A review of nanobody mutants against the helical face of bacterial L-rhamnose mutarotase

The target was L-rhamnose mutarotase from Bacteria, and the binder was a nanobody. Both are numbered sequentially along the chains shown, so the antibody positions do not follow a standard scheme. No laboratory measurement supports anything below: the structures and the affinity outcomes alike were computed, and they remain predictions.

Target: MNRRFGQIIRLKPEGADAYIRYHSAVWKDVLDTIKQCHITNYSIYHKDNILFAYFEYAGNDFEGDMDKMAADPETQKWWAVVKPLMEPIETRNANEFWADMEEIFHLD

Starting binder: QVQLQESGGGLVQAGGSLRLSCAASGNISVISAMGWYRQAPGKEREFVAAITRRGEPSYADSVKGRFTISRDNAKNTVYLQMNSLKPEDTAVYYCASLYRVYWGQGTQVTVSS

In silico complex, binder last:
Amino acid sequence: MNRRFGQIIRLKPEGADAYIRYHSAVWKDVLDTIKQCHITNYSIYHKDNILFAYFEYAGNDFEGDMDKMAADPETQKWWAVVKPLMEPIETRNANEFWADMEEIFHLD
Amino acid sequence: QVQLQESGGGLVQAGGSLRLSCAASGNISVISAMGWYRQAPGKEREFVAAITRRGEPSYADSVKGRFTISRDNAKNTVYLQMNSLKPEDTAVYYCASLYRVYWGQGTQVTVSS
Repeated sequence: MNRRFGQIIRLKPEGADAYIRYHSAVWKDVLDTIKQCHITNYSIYHKDNILFAYFEYAGNDFEGDMDKMAADPETQKWWAVVKPLMEPIETRNANEFWADMEEIFHLD
Repeated sequence: QVQLQESGGGLVQAGGSLRLSCAASGNISVISAMGWYRQAPGKEREFVAAITRRGEPSYADSVKGRFTISRDNAKNTVYLQMNSLKPEDTAVYYCASLYRVYWGQGTQVTVSS
């Protein structure tokens, strides 16, 4: 059974072009780690310097898989180039980078 | 709330060793992988090392073979053993949780030639 996640964050105006360019060719090792952590149907949408991400989780240990992703050195290098281009929203939960969104409707 | 407190920084000659500690307190049940970042003057903060909840370590290329990260879950403490220190290792070292990000205040490491 897949868990569904919606997340939101802002792009810094001066970083938006670079962010989009980076995501036209995400590094292979980063993609491999995402897959190994059982993340599927991962999309990031952009409008007006707002990013919306949707993904599903198909694993059995979400916290453990997120640990594995965060500890991956290639993922850390990737985050070092893309996170500075983004600006967390003010209303995020404490210590979030991307803010989790509430699912208010779902249809299979 | 999670609080992270670094200790163990200081002045050391090149080739020397230091051991950094990071103690976690507060609502530690939300802590996942822990790690160390460093920031030299005028430079961006960079990843140094991480360790998963299960104790699996990983390292930036620049520190592999010289630094060892470990954790003691009973004490909610993460350690960074830094050997064969070089002047380019001089930085403020920050402890952090990685999935849900909490930062420590940092501890200065200065490596003299």

The site poses a mixed chemical problem. Target residues Glu63, Asp67 and Glu96 bring negative charge, Ala70 and Ala71 form a small, flat patch, and Gln76, Asn95 and Lys83 are polar groups that need partners. Met66, Trp79 and Phe97 add greasy surface. A binder has to satisfy the charges while fitting closely over the alanines.

In the starting model, binder CDR1 reached target Asp67 through the Ser32 side chain and the Ala33 backbone. In CDR2, Ala50 and Ser58 covered Ala71. In CDR3, Leu98 touched Ala70, Tyr99 lay on Phe62 and Met66, Arg100 made salt bridges with Glu96 and Asp100, and Tyr102 rested on Asn95. This design was the first reference.

The first mutant changed one CDR2 residue, Ser58→Met. In comparison to the reference, the binder carrying Ser58→Met was predicted to show a loss of affinity for the target. Ser58 had used its side chain to hydrogen-bond to the backbone of target Ala71, and it also touched Pro73. The methionine could not be placed reliably. It cannot replace that hydrogen bond, which probably contributed to the loss. The reference stayed as it was.

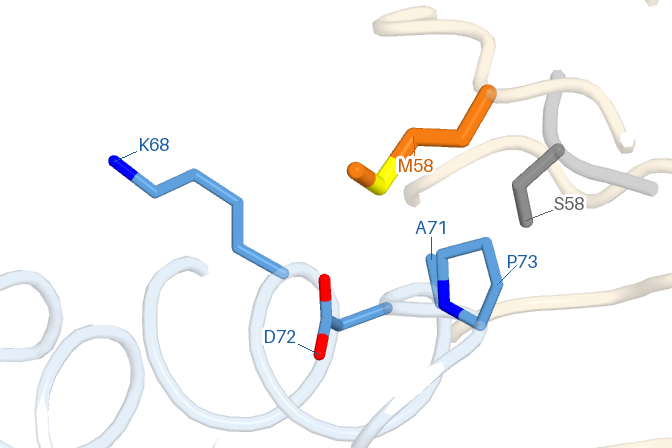
Close-up of Ser58→Met near target Lys68, Ala71, Asp72 and Pro73, with the old side chain in gray, the new one in orange and the target's residues in blue. Dashes in these pictures mark polar contacts in a single prediction; only those that persist from model to model count as bonds in the text.

The next mutant combined Ala50→Met and Tyr59→Arg in CDR2 with Tyr99→Asp and Tyr102→His in CDR3. Introducing these four mutations into the reference was predicted to decrease its affinity for the target. Ala50 had covered Ala71, Tyr99 had lain on Phe62 and Met66, and Tyr102 had rested on Asn95, while Tyr59 only grazed Pro73. No trustworthy contacts could be assigned to the replacements. An aspartate at 99 would place negative charge near Glu63 and Asp67, a likely handicap, but the four effects cannot be separated. The reference was retained.

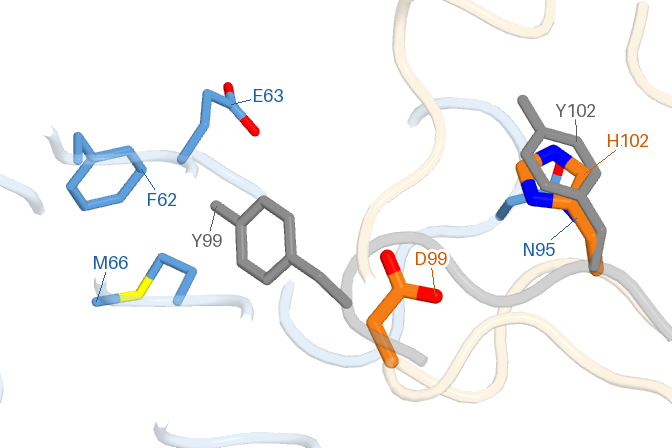
Close-up of Tyr99→Asp and Tyr102→His, laid onto the earlier design's pose, near target Phe62, Glu63, Met66 and Asn95.

Another mutant carried Ser32→Lys in CDR1, Ser58→Val in CDR2, and Tyr99→Ser and Tyr102→Leu in CDR3. This set probably impairs binding, according to the prediction. It replaced the Ser32 hydrogen bond to Asp67, the Ser58 hydrogen bond to the Ala71 backbone, and the two tyrosine contacts with Phe62, Met66 and Asn95. The new side chains had no dependable placement. Valine, like methionine, cannot hydrogen-bond through its side chain, so position 58 may again have contributed. The reference did not change.

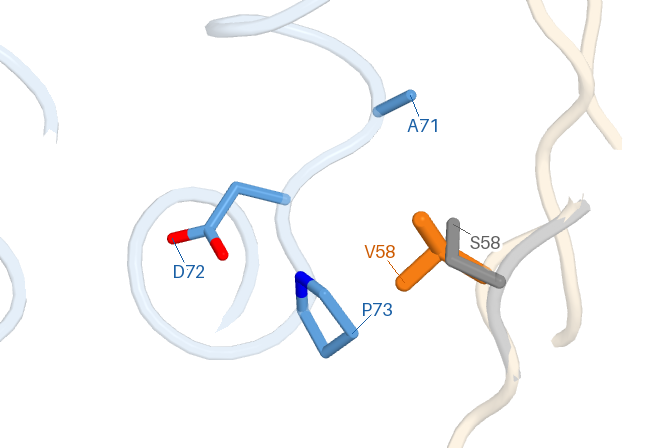
Close-up of Ser58→Val, laid onto the earlier design's pose, near target Ala71, Asp72 and Pro73.

The following mutant paired two CDR2 mutations, Ala50→Val and Ser58→Tyr. In comparison to the reference, the binder carrying both was modelled with a loss of affinity for the target. Ala50 sat on Ala71, and Ser58 bonded to the same residue's backbone while touching Pro73. Neither new side chain settled into a credible position. Both are larger than the originals, and the extra bulk may have suited this close contact poorly, although the pair does not show which mutation mattered more. The reference was kept.

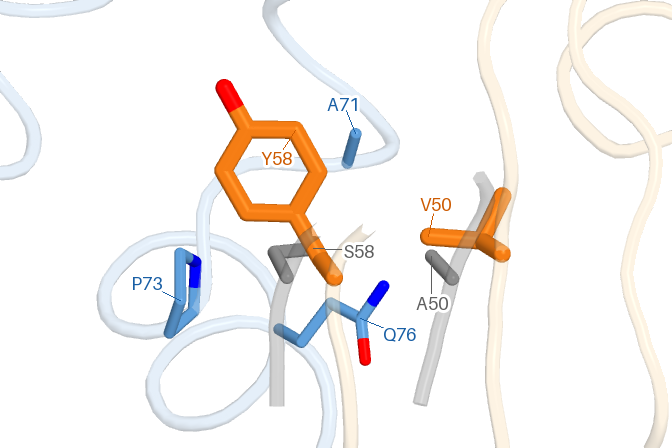
Close-up of Ser58→Tyr and Ala50→Val near target Ala71, Pro73 and Gln76.

The next mutant joined Tyr59→Phe, at the edge of CDR2, with Tyr99→Arg in CDR3. Introducing the pair was predicted to increase the binder's affinity for the target by a large margin. Phe59 grazed Pro73 just as Tyr59 had. Arg99, however, exchanged the tyrosine's contacts with Phe62 and Met66 for salt bridges to Glu63 and Asp67, along with contacts to Met66 and Ala70. The binder shifted on the target, Leu98 gained Gln76, and Arg100 lost both of its salt bridges. Positive charge facing two acids is the likeliest reason for the gain, though the mutations were not tested apart. Both carried forward in the new reference.

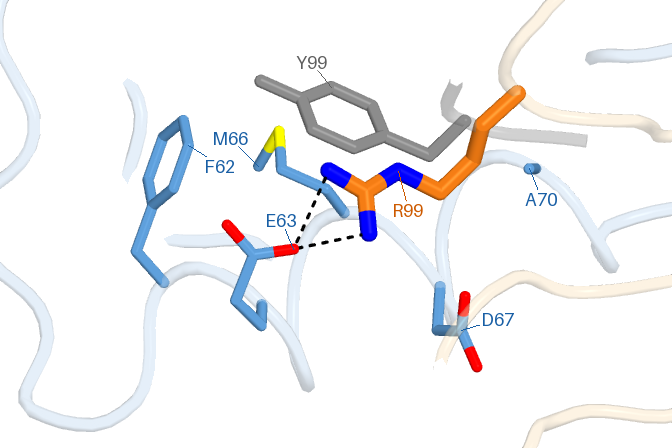
Close-up of Tyr99→Arg near target Phe62, Glu63, Met66, Asp67 and Ala70.

Two neighboring CDR1 residues changed next, Ser32→Arg and Ala33→Lys. The pair probably impairs binding, and the predicted loss was large. In the new reference Ser32 only skimmed Asp67, while Ala33 touched it and hydrogen-bonded to it through its backbone. The model gave no reliable position for either long side chain. Added positive charge beside an acid was evidently not enough here, and bulk at position 33 may have been the obstacle. The reference was unchanged.

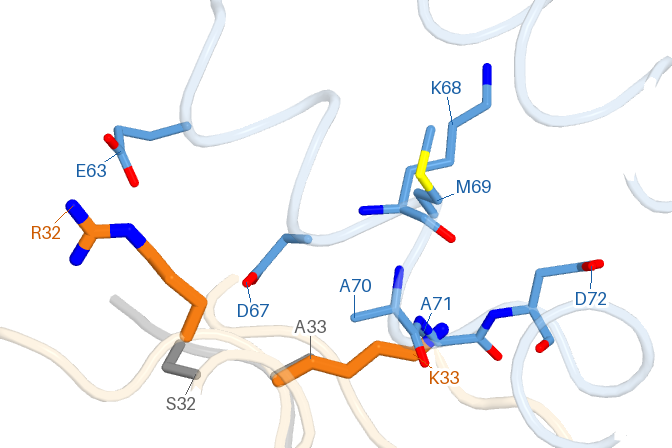
Close-up of Ala33→Lys and Ser32→Arg, laid onto the earlier design's pose, near target Glu63, Asp67, Lys68, Met69, Ala70, Ala71 and Asp72.

The next mutant combined Ile31→Tyr in CDR1 with Arg99→Gly in CDR3. In comparison to the reference, the binder carrying both was predicted to show a large loss of affinity for the target. Residue 31 had no lasting target contact before or after. Gly99 lost the salt bridges to Glu63 and Asp67 and only brushed Ala70 and Trp79. Arg53 formed a new salt bridge with Glu63, and the Leu98 backbone gained a hydrogen bond to Gln76, but Ala33 no longer packed against Asp67. The missing charge at 99 probably weighed most, though the mutations came together. Arg99 stayed in the reference.

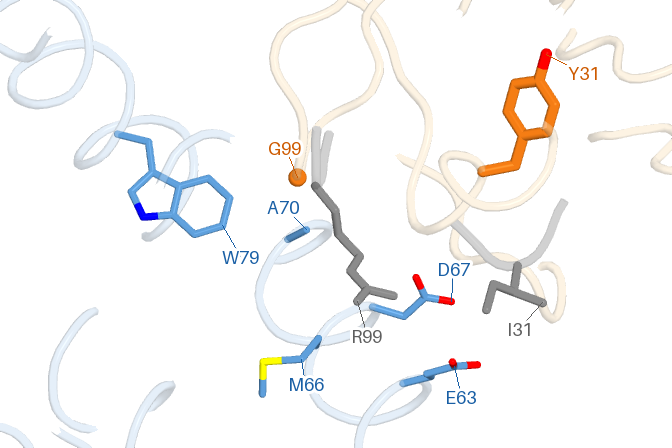
Close-up of Arg99→Gly and Ile31→Tyr near target Glu63, Met66, Asp67, Ala70 and Trp79.

A single CDR1 mutation followed, Ala33→Asn. Introducing it was predicted to decrease the binder's affinity for the target greatly. Ala33 lay against Asp67 and bonded to it through the backbone, whereas the asparagine had no well-defined place. Because this mutation stood alone, the loss belongs to position 33. The larger side chain probably disturbed a close fit. The reference stood.

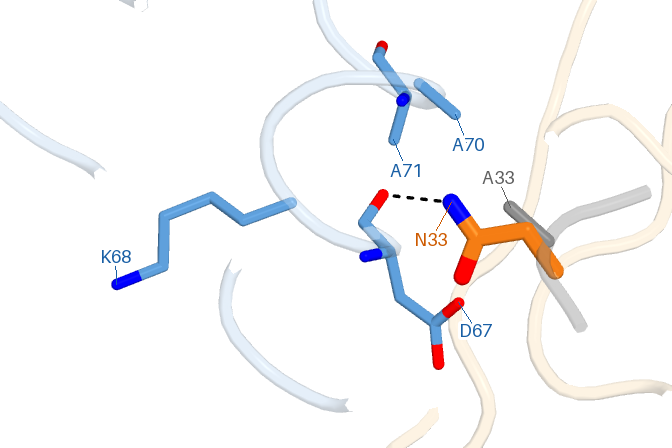
Close-up of Ala33→Asn near target Asp67, Lys68, Ala70 and Ala71.

The next mutant brought together Phe59→Met in CDR2 with Leu98→Asn, Arg99→Ser and Tyr102→Glu in CDR3. The combination probably impairs binding, again with a large predicted loss. It removed the Leu98 contacts with Ala70 and Gln76, the Arg99 salt bridges, and a Tyr102 hydrogen bond to Asn95; Phe59 had contributed little contact. None of the replacements could be positioned with confidence. Serine cannot supply the positive charge that arginine offered Glu63 and Asp67, a plausible part of the loss. The reference was retained.

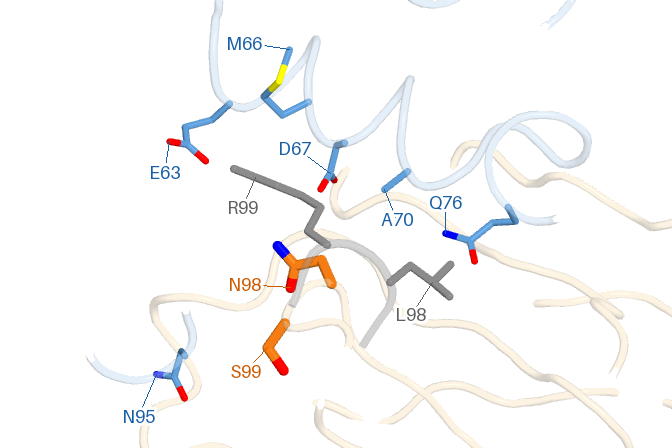
Close-up of Arg99→Ser and Leu98→Asn, laid onto the earlier design's pose, near target Glu63, Met66, Asp67, Ala70, Gln76 and Asn95.

Position 33 was revisited with Ala33→Met alone. In comparison to the reference, this binder was predicted to show a large loss of affinity for the target. The alanine's contact and backbone hydrogen bond at Asp67 were in place beforehand, and no firm contacts could be read for the methionine. An uncharged, greasy side chain did no better than asparagine, which again suggests that size was the difficulty. The reference did not move.

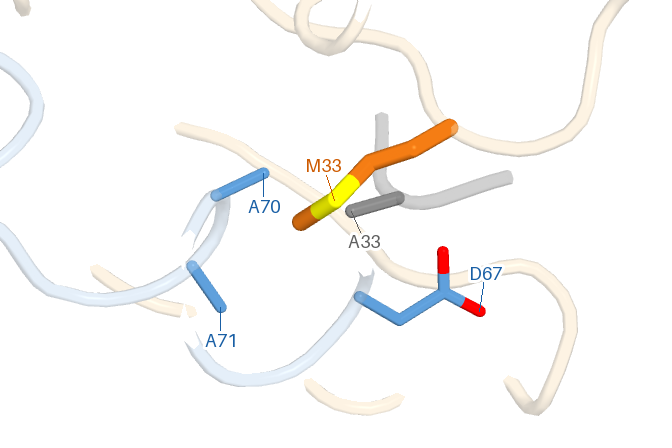
Close-up of Ala33→Met near target Asp67, Ala70 and Ala71.

Two CDR3 mutations came next, Leu98→Phe and Tyr102→Thr. Introducing them was predicted to decrease the binder's affinity for the target strongly. Leu98 had covered Ala70 and Gln76, and Tyr102 had both touched and hydrogen-bonded to Asn95. The new contacts remained unresolved. Threonine is much smaller than tyrosine and may have given up contact with Asn95, but the pair leaves the blame undivided. The reference remained in use.

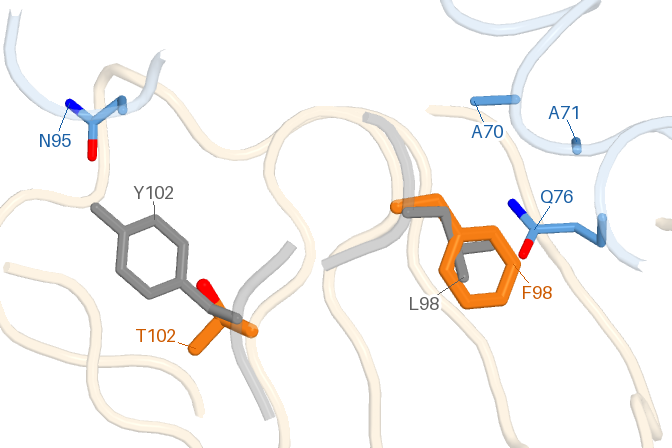
Close-up of Leu98→Phe and Tyr102→Thr near target Ala70, Ala71, Gln76 and Asn95.

The following mutant held Ala50→Leu in CDR2 and Leu98→Phe, Arg100→Trp and Tyr102→Phe in CDR3. This combination probably impairs binding, with a large loss predicted. Ala50 had rested on Ala71, Leu98 on Ala70 and Gln76, and Arg100 on Asn95, to which Tyr102 also hydrogen-bonded. The model could not settle the replacements. Several added bulk, and Phe102 lacked the tyrosine's hydroxyl; either change could have hurt. The reference was unaltered.

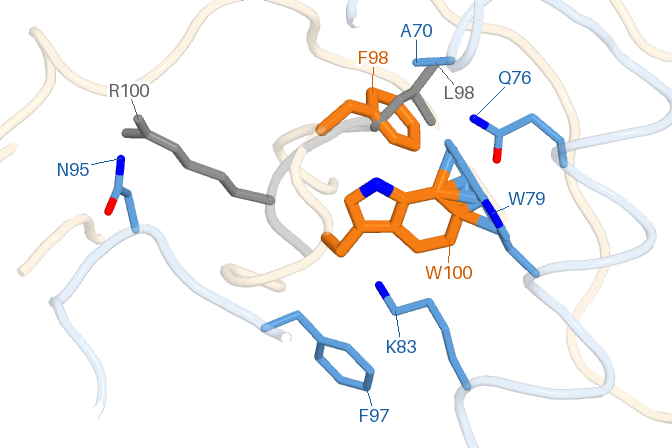
Close-up of Leu98→Phe and Arg100→Trp near target Ala70, Gln76, Trp79, Lys83, Asn95 and Phe97.

Ala50→Trp was then tried by itself in CDR2. In comparison to the reference, the binder carrying it was predicted to show a large loss of affinity for the target. Ala50 lay on target Ala71, a contact between two small side chains, and the tryptophan found no convincing position there. Its size is the probable reason. Ala50 was kept.

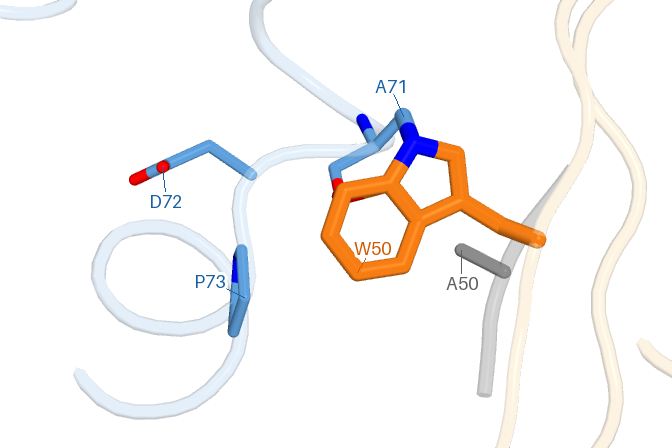
Close-up of Ala50→Trp near target Ala71, Asp72 and Pro73.

A milder change at the same place followed, Ala50→Val. Introducing it was also predicted to decrease the binder's affinity for the target by a large margin. The contact at stake was again the one with Ala71, and the valine's placement was uncertain. Valine is only modestly larger than alanine, so the prediction implies little spare room. The reference kept its alanine.

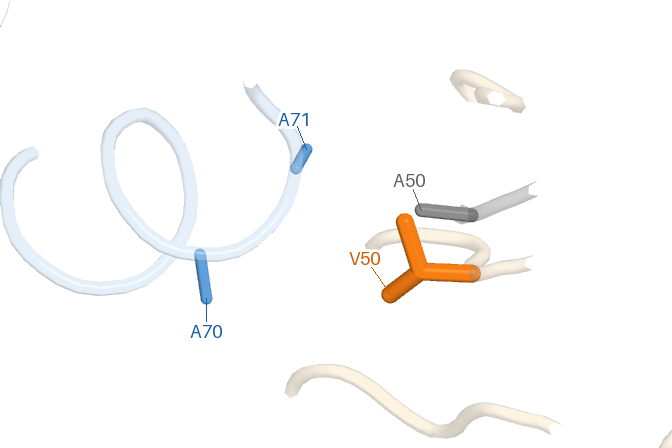
Close-up of Ala50→Val near target Ala70 and Ala71.

CDR1 was tested again with Ala33→Tyr. This mutation probably impairs binding, and the predicted loss was large. Ala33 had its usual contact and backbone hydrogen bond with Asp67, while the tyrosine could not be modelled securely. Its hydroxyl brought no apparent benefit, and its bulk is the likelier problem. The reference continued unchanged.

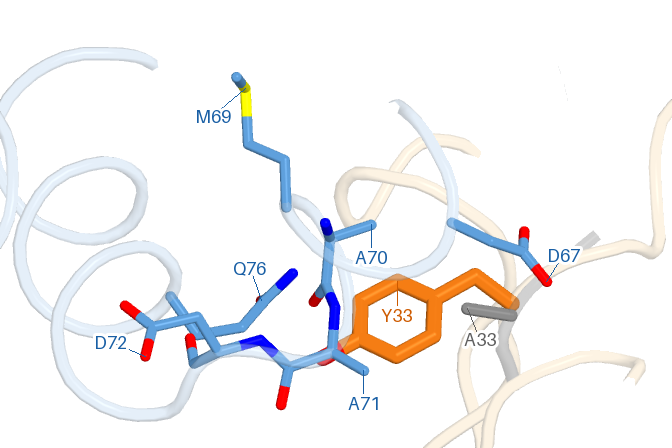
Close-up of Ala33→Tyr, laid onto the earlier design's pose, near target Asp67, Met69, Ala70, Ala71, Asp72 and Gln76.

The next mutant shortened a CDR3 side chain, Arg100→Ala. In comparison to the reference, it was predicted to show a gain in affinity for the target. Arg100 had already lost its salt bridges when the binder shifted, and it merely lay on Asn95; Ala100 kept that contact. Val30 now touched Ala94, and the Tyr102 side chain hydrogen-bonded to the Ala94 backbone, although Leu98 gave up Ala70. A smaller residue may have let the neighboring contacts form. Ala100 entered the new reference.

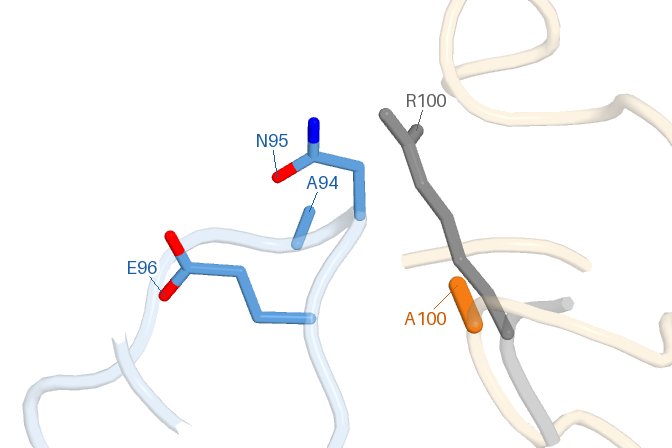
Close-up of Arg100→Ala near target Ala94, Asn95 and Glu96.

The following mutant paired Ile28→Thr in CDR1 with Val101→Gly in CDR3. Introducing both was predicted to leave the binder's affinity for the target about the same. Residue 28 made no lasting contact in either form. Val101 had only brushed Lys83 and Phe97, and Gly101 lost even that, while the Arg99 backbone gained a hydrogen bond to Lys83. With so little contact at stake, a small effect is unsurprising. Neither mutation was carried forward.

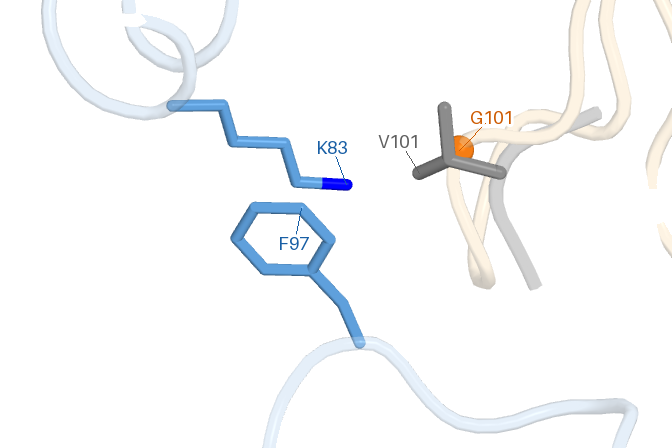
Close-up of Val101→Gly near target Lys83 and Phe97.

Another mutant combined Ser29→Glu, Val30→Asn and Ser32→Gly in CDR1 with Val101→Gly in CDR3. The set probably makes little difference to binding. Glu29 gained a backbone hydrogen bond to Asn95, but Asn30 lost most of valine's contact with Ala94 and Asn95, and Gly32 lost the serine's hydrogen bond to Asp67. Elsewhere, Asn27 reached Ala94, and Leu98 regained Ala70 and a backbone hydrogen bond to Gln76, while Arg99 let go of Ala70. Gains and losses may have roughly balanced. The reference stayed in place.

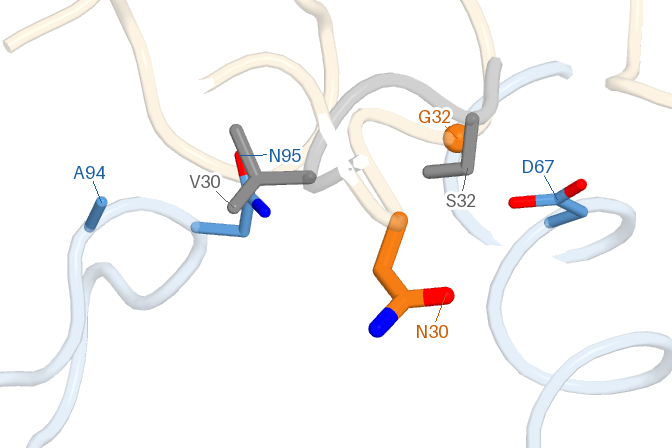
Close-up of Val30→Asn and Ser32→Gly near target Asp67, Ala94 and Asn95.

The next mutant carried Val30→Asn and Ile31→Met in CDR1, Arg53→Lys in CDR2 and Val101→Ser in CDR3. In comparison to the reference, the binder carrying all four was predicted to show a gain in affinity for the target. Ser101 hydrogen-bonded to Lys83 and lay against Phe97, where valine had barely reached. The backbones of Leu98 and Arg99 also bonded to Lys83, and that of Ala100 to Arg92. Lys53 kept arginine's backbone bond to Asp67, residue 31 still had no lasting contact, and Asn30 lost valine's contacts. Ser32 lost its bond to Asp67. The polar serine beside Lys83 is a plausible source of the gain, but it was not isolated. All four mutations joined the reference.

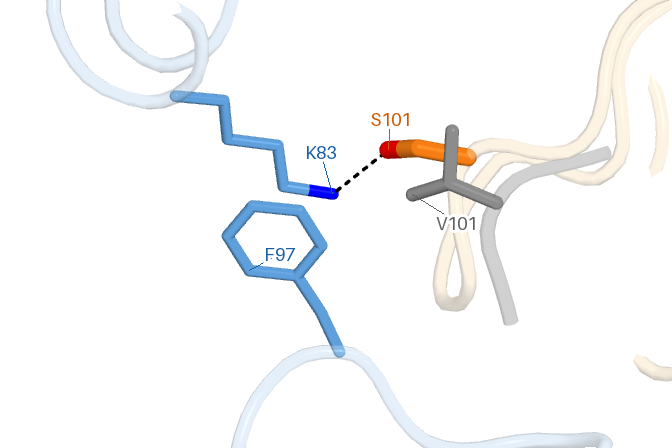
Close-up of Val101→Ser near target Lys83 and Phe97.

That mutant was the overall best, predicted to bind far more strongly than the starting design. It combined Val30→Asn, Ile31→Met, Arg53→Lys, Tyr59→Phe, Tyr99→Arg, Arg100→Ala and Val101→Ser.

Final binder: QVQLQESGGGLVQAGGSLRLSCAASGNISNMSAMGWYRQAPGKEREFVAAITKRGEPSFADSVKGRFTISRDNAKNTVYLQMNSLKPEDTAVYYCASLRASYWGQGTQVTVSS

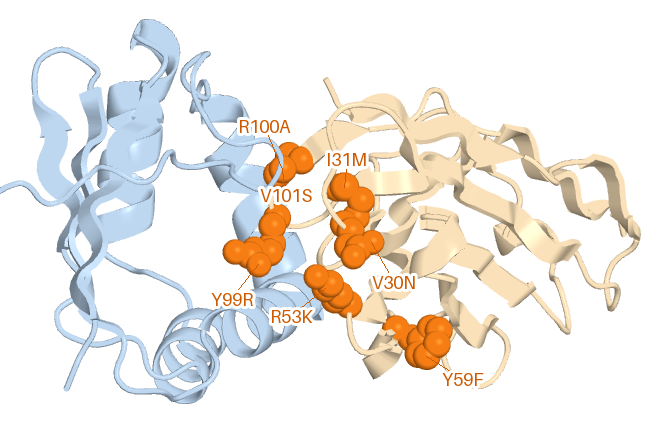
The whole final complex, with the target in pale blue, the binder in pale orange and the side chains that differ from the start as orange spheres.

Taken together, the predictions favor a binder that meets this target's acids with positive charge and its alanine patch with small residues. Arginine at binder position 99 faced Glu63 and Asp67, and both sets that removed it were predicted to lose heavily, though always alongside other mutations. Alanine was favored at positions 33 and 50, next to Asp67 and Ala71. Every larger residue tried at either place accompanied a predicted loss, including three single mutants at 33 and two at 50, so bulk there is best avoided.

Position 58 favored a small side chain with a hydroxyl, able to bond to the Ala71 backbone: methionine alone was predicted to hurt, as were the sets with valine or tyrosine. Leucine at 98 and tyrosine at 102 also look worth keeping, since every set that replaced either fared worse, but neither was tested alone. Position 100 favored alanine over arginine once Arg99 was present. At 101, glycine appeared only in sets with little predicted effect, while serine, which reached Lys83 and Phe97, came with a gain that it shared with three other mutations. Charge is therefore best placed opposite Glu63 and Asp67, with small side chains over Ala71 and polar ones near Lys83 and the Ala94 backbone.